Biochemist: The target is an autophagy-related protein, with this sequence: MNKSSFKQEHDFEKRKAEALKIREKYPDRIPVIVEKAEQSDVPDIDKKKYLVPADLTVGQFVYVVRKRVHLSAEKAIFIFVDNVLPPTGAMMSSIYDEKKDEDGFLYVTYSGENTFGSSMDL

The starting nanobody is: DVQLQESGGGLVQAGGSLRLSCAASGSDVAGFDMGWWRQAPGKEREFVARIDVLGNTKLADSVKGRFTISIDSAENTLALQMNRLKPEDTAVYYCFAVLDGEYWGQGTQVTVSS

Co-folded model of the target and the binder:
């Protein structure tokens, strides 16, 4: 099981302090951590932390993730929060308010498959 | 890491034009909110223009109709076209970007003489 490498690299108090600092300095943005789903064959993302505009929809944020992963137009990518595909029309701020971690970050996983955490071949 | 480098500043007569460029290195600009801020002597830094991750632009009221902001993805640069310049546009202009944090350039001086 792939644990969040951001959580492994940074202790809880540092993560909490950073998220609070982001929210105070940028009240119109939400702090999001983006990580690849375990066993997905899509490319790794080069940056994990994002200061996402609060008025961006989930679908618009997927577009940003596609660009950062450099995924070709014919390949699908999906994002998950708590192992669930959020509605593409939902505001990222709404997802944040409902699903943010105790440390104040929203954790998002991306995959080339629309079924989080499952191996297609088991 | 990401670094921003402005260029294109200088001295220009009122009514003239300048084009500022901001070259990004260390990352491509995809997914960044980018923009320009300026600071005149003795004044606080003020917003000039931004372009968001979707390509939507916003300009300060004082520059609407005169300035245009754009990104050249092939050159990995942000540009500010400044037309019909006024002496009150005199300032240091800073390139600004947000993705995983805040990035600022060192600034480029624009001086508009009457």

Structural biologist: All structures and binding effects here come from computation, with no experiment behind them.

Biochemist: Numbering each chain sequentially, what does D100S do? The nanobody's D100, in CDR3, forms a salt bridge with target K47, lies against K47 and K49, and has a backbone hydrogen bond with K49.

Structural biologist: The predicted effect is strongly negative, and the variant has no reliable docked position. Serine cannot pair with a lysine's charge as aspartate does, which probably removes an anchor. The starting design remains the template for further mutations.

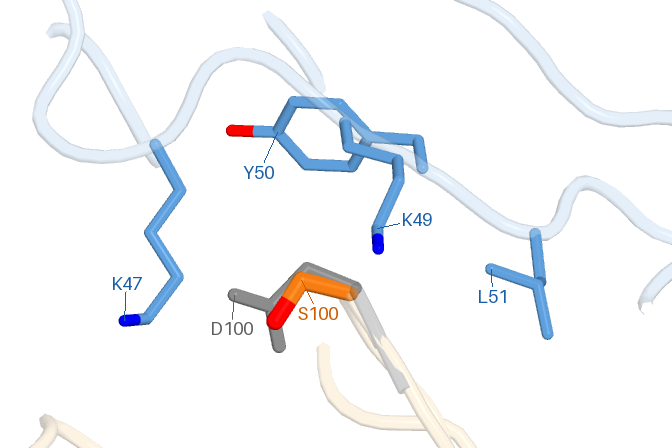
D100S near target K47, K49, Y50 and L51, with the old side chain gray, the new one orange and target residues blue. These views use one predicted model apiece and draw its polar contacts as dashes; the discussion ignores those that don't recur across predictions.

Biochemist: What about D52Y with G101E? D52, in CDR2, has no consistent target contact, and G101 only grazes target L51.

Structural biologist: The pair is predicted to strengthen binding and becomes the template. Y52 rests on target L56, while E101 still only grazes L51. The nanobody's V53 gains target Q60 and Y63, although its L54 loses L56 and Q60. Tyrosine covering a hydrophobic residue is a plausible reason, but neither mutation is tested alone.

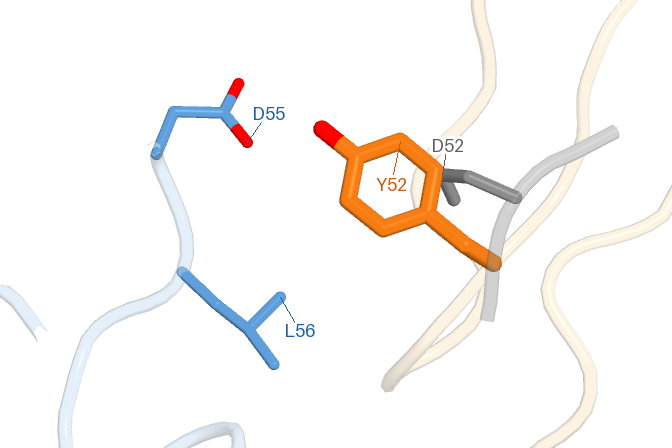
D52Y with target D55 and L56.

Biochemist: How do A30V and L99A fare together? A30 touches target K67 and has a backbone hydrogen bond with R68. L99 lies against target K47, Y50 and R68 and bonds backbone to backbone with L51.

Structural biologist: This variant comes out behind in the prediction. V30 makes no lasting contact, and A99 keeps only the backbone bond. The nanobody's D28 also loses its salt bridge to R68. Lost contact in either loop could be responsible.

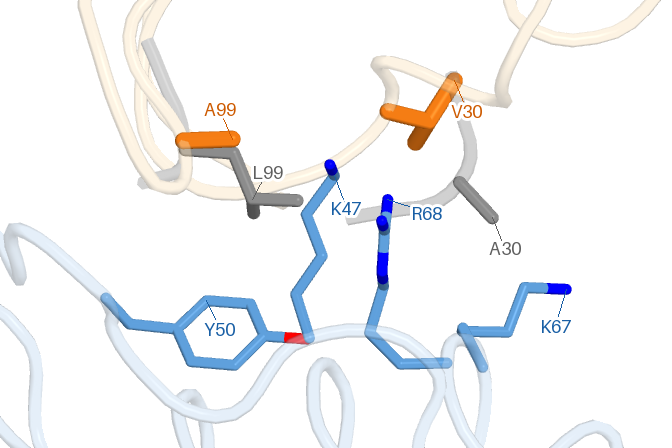
L99A and A30V with target K47, Y50, K67 and R68.

Biochemist: And D100L with E101D? In the template, D100 pairs with target K47, and E101 sits at the edge of L51.

Structural biologist: They are predicted to weaken binding severely, leaving no dependable model of the complex. Like serine, leucine removes the charge at 100. That fits a need for an acid there, though E101D may contribute.

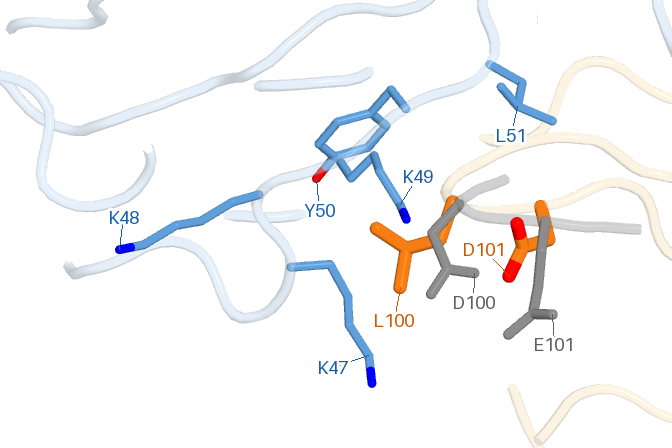
D100L and E101D beside target K47 through L51.

Biochemist: Take D28E with Y52T. D28 has a salt bridge and a backbone hydrogen bond with target R68, plus a hydrogen bond to H70. Y52 lies on target L56.

Structural biologist: The predicted effect is negative. E28 retains only the backbone bond, T52 has no stable contact, and neighboring V53 loses target L56, Q60 and Y63. Glutamate may be too long for aspartate's geometry, or threonine too small to support the CDR2 contacts.

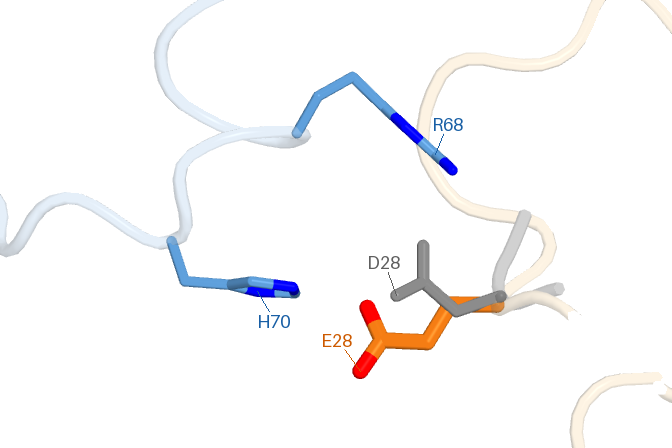
D28E with target R68 and H70.

Biochemist: What happens with V53T and L99K? V53 nestles among target L56, Q60, Y63 and V64, while L99 meets K47, Y50, L51 and R68.

Structural biologist: The variant falls far behind in the prediction, with no trustworthy binding position. Threonine brings a hydroxyl into a largely hydrophobic patch, and lysine brings positive charge near target K47 and R68. Either could be costly.

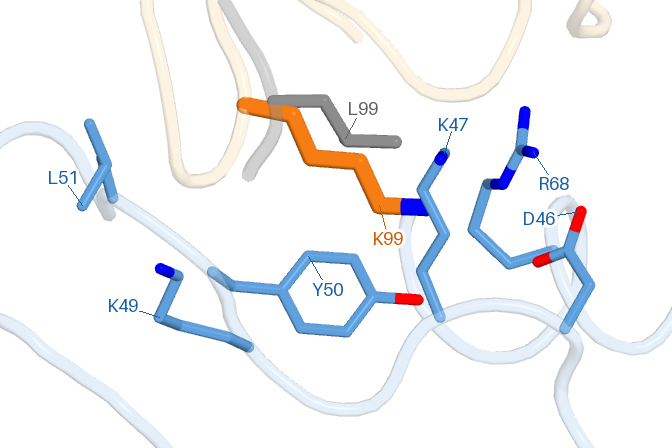
L99K laid onto the earlier design's pose, with nearby target residues including K47, Y50, L51 and R68.

Biochemist: Suppose that same V53 becomes tyrosine, V53Y, alongside V98N. V98 sits against target R29 and L51.

Structural biologist: That is predicted to weaken binding. Y53 keeps target Q60 and Y63 but loses L56 and V64. N98 still touches R29 and hydrogen-bonds to it and to the L51 backbone. Tyrosine may be too bulky for valine's niche, or the new bonds may not repay the cost of burying a polar group.

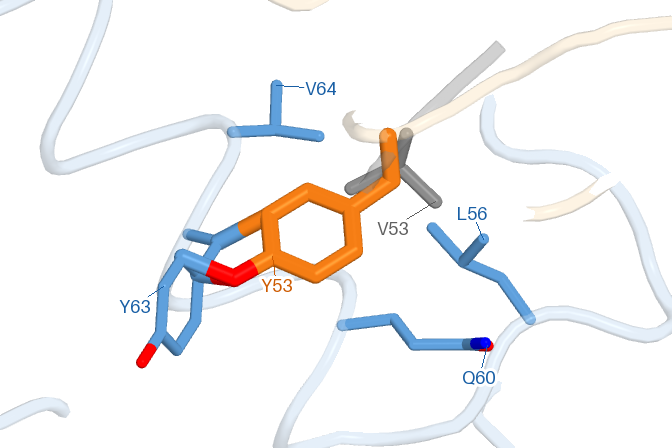
V53Y with target L56, Q60, Y63 and V64.

Biochemist: What of L54G and N56D, both in CDR2? L54 leans on target Y63, and N56 just brushes Q60.

Structural biologist: Their predicted effect is negative. G54 hardly reaches Y63, and D56 stays marginal. The nanobody's Y52 also loses target L56, and its V53 loses Q60. Glycine may both remove hydrophobic contact and loosen the loop, but the added charge could matter too.

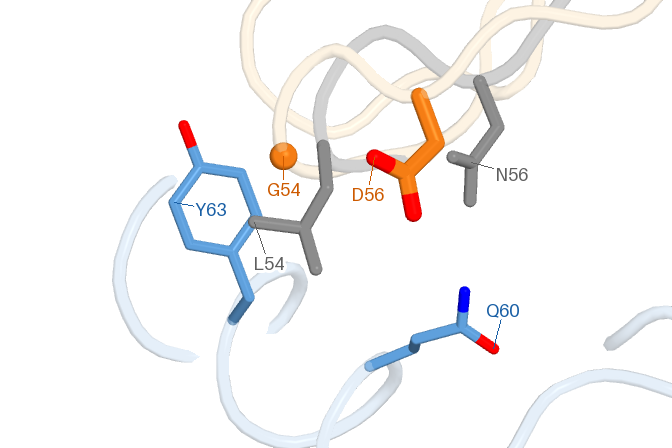
L54G and N56D with target Q60 and Y63.

Biochemist: How about V53I with V98D? These valines contact the target's L56, Q60, Y63 and V64 patch and its R29 and L51, respectively.

Structural biologist: The prediction puts this variant far behind and cannot place it reliably. Aspartate might suit R29, but it would also put a charge against hydrophobic L51. Isoleucine might crowd the patch. The two possibilities cannot be separated.

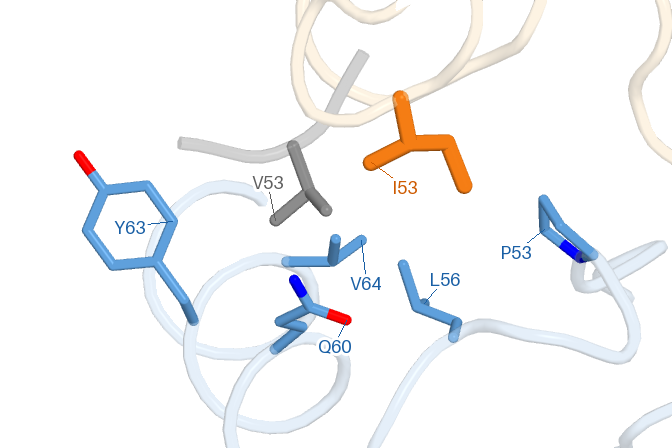
V53I with target P53, L56, Q60, Y63 and V64.

Biochemist: What does L99R do alone, replacing the leucine against target K47, Y50 and R68?

Structural biologist: It is predicted to weaken binding sharply, and no convincing complex emerges. Repulsion from K47 and R68 is a likely cause, and would also fit the variant containing L99K.

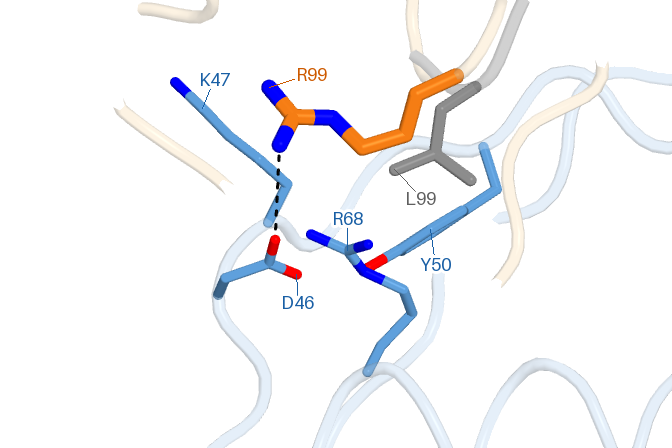
L99R with target D46, K47, Y50 and R68.

Biochemist: And F32W? F32, in CDR1, makes only glancing contact with target R68.

Structural biologist: It comes out behind in the prediction, even though W32 reaches the hydrophobic target residues Y50, V52, F61 and V64. Meanwhile D28 loses its salt bridge to target R68, A30 its backbone bond to R68, and V53 its contact with Q60. The larger ring may fit only by displacing its neighbors.

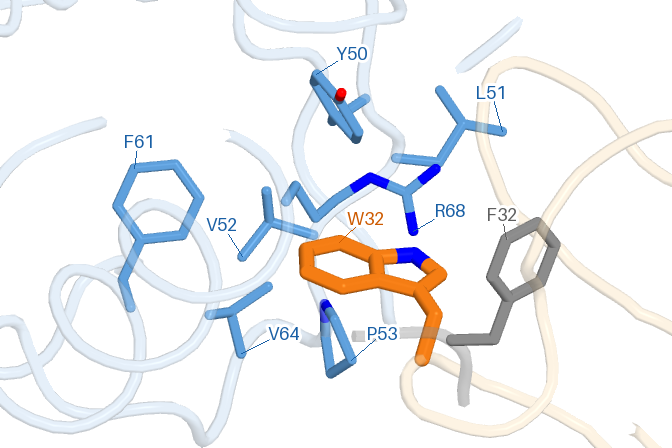
F32W with target residues including Y50, V52, F61, V64 and R68.

Biochemist: Consider A30V with D33L. A30 contacts target K67 and R68, and D33 forms a salt bridge with target R29.

Structural biologist: The predicted effect is positive, so this becomes the template. V30 keeps K67, and L33 only skims target R29 and P53. However, the nanobody's F32 now settles against target Y50, L51 and V52, and its R50 no longer sits close to the like-charged R29. That rearrangement may outweigh losing the salt bridges of D33 and D28, though neither mutation can be credited alone.

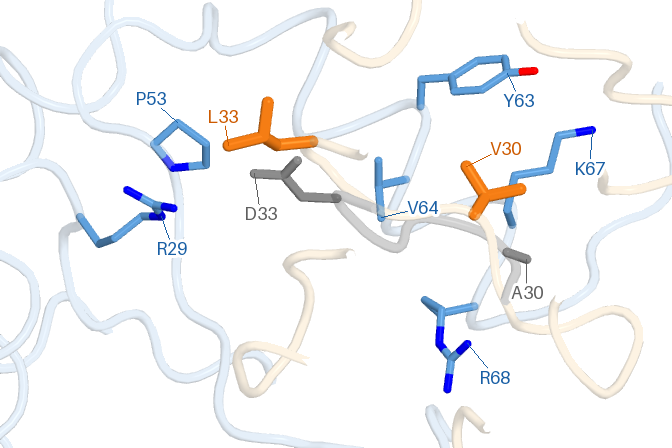
A30V and D33L with target residues including R29, P53, K67 and R68.

Biochemist: What does L99A do on this template? L99 now touches target Y50 and R68 and still bonds to the L51 backbone.

Structural biologist: Predicted binding is essentially unchanged, and the template keeps leucine. A99 preserves the backbone bond, while the D100 salt bridge moves from target K47 to R68. Leucine's bulk seems dispensable here, suggesting that the trouble with arginine, on the earlier template, lies in what it adds.

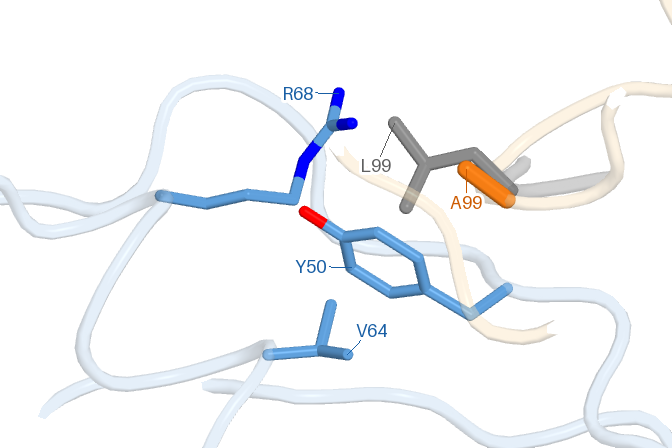
L99A with target Y50, V64 and R68.

Biochemist: And V53T by itself? V53 lies against target Q60, Y63 and V64, with a backbone hydrogen bond to Q60.

Structural biologist: The predicted effect is heavily negative. T53 holds no consistent target contact. Threonine has nearly valine's shape, with a hydroxyl replacing a methyl, so this spot on the target's helix probably demands a nonpolar side chain.

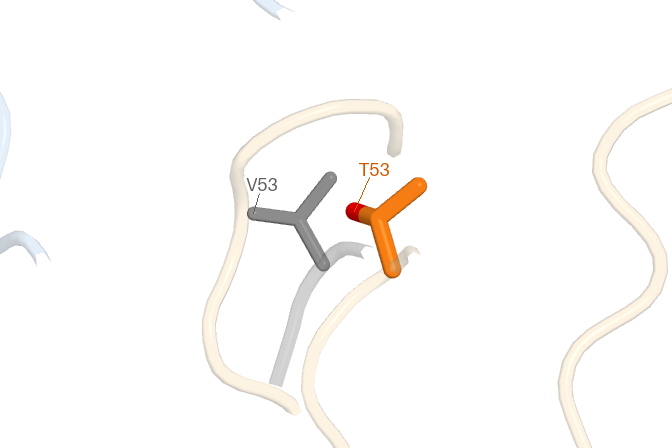
V53T, with the old binder laid onto the new pose and no target residue close enough to draw.

Biochemist: What about G31W with Y52N? G31 scarcely meets target V64. Y52 now covers target P53, D55 and L56 and hydrogen-bonds to D55.

Structural biologist: Together they are predicted to weaken binding. W31 makes little more of V64, N52 only brushes target L56 and Q60, and V53 loses its backbone bond to Q60. As with Y52T, losing the ring is a reasonable suspect, but both variants carry another mutation.

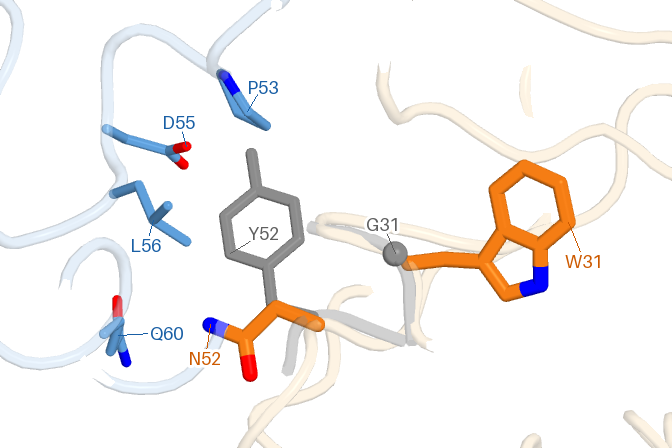
Y52N and G31W with target P53, D55, L56 and Q60.

Biochemist: How does G31P fare, replacing the same glycine at the fringe of target V64?

Structural biologist: It comes out ahead in the prediction and becomes the template. P31 remains peripheral, and the only new contact is a hydrogen bond from the nanobody's N56 to target Q60. Local contacts do not explain the gain; proline may stiffen CDR1 in a useful shape.

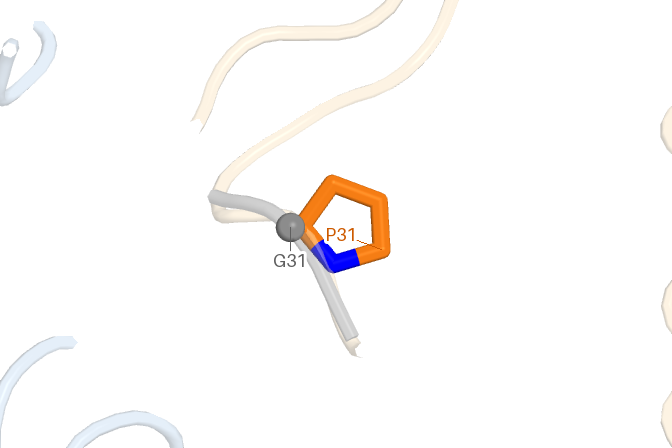
G31P, with no target residue close enough to draw.

Biochemist: What about E101R? E101 has only a faint contact with target L51.

Structural biologist: The predicted effect is neutral, so the template keeps glutamate. R101 is equally marginal, and the side chain probably faces solvent, where reversing its charge matters little.

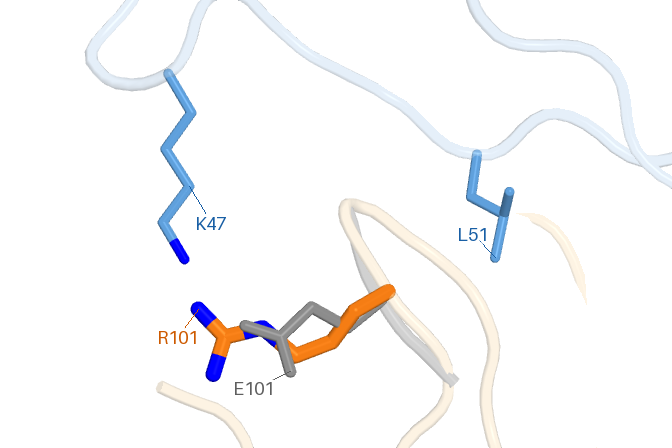
E101R with target K47 and L51.

Biochemist: Which design is best overall?

Structural biologist: The one carrying A30V, G31P, D33L, D52Y and G101E. It comes out far ahead of the start in the prediction, with a confidently modelled interface. Its sequence is: DVQLQESGGGLVQAGGSLRLSCAASGSDVVPFLMGWWRQAPGKEREFVARIYVLGNTKLADSVKGRFTISIDSAENTLALQMNRLKPEDTAVYYCFAVLDEEYWGQGTQVTVSS

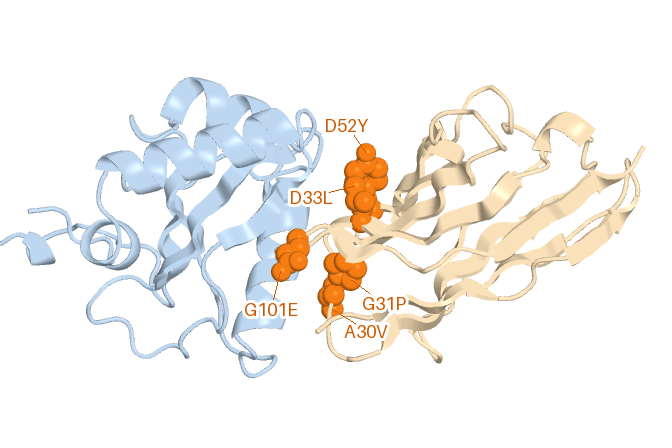
The final complex, with the target pale blue, the nanobody pale orange and side chains that differ from the start as orange spheres.

Biochemist: So what does this target want from a binder?

Structural biologist: The predictions favor a hydrophobic center with polar contacts around it. In CDR1, the nanobody's F32 lies among target Y50, L51, V52, P53, L56, F61 and V64, and proline is preferred to glycine at 31. In CDR2, they favor small, nonpolar V53 against target Q60, Y63 and V64. Variants that keep Y52 by target D55 and L54 on Y63 also do better, although those positions only change in pairs.

In CDR3, they favor an acid at 100 near target K47, and an uncharged residue at 99 whose backbone pairs with target L51. Hydrophobic V98 against target R29 and L51 is supported less directly, while 101 tolerates either charge.

They argue against a polar residue at 53, positive charge at 99 and removing the acid at 100. Tryptophan at 32, tried on an earlier template, adds a caution: new contacts can come with weaker predicted binding when existing ones are lost.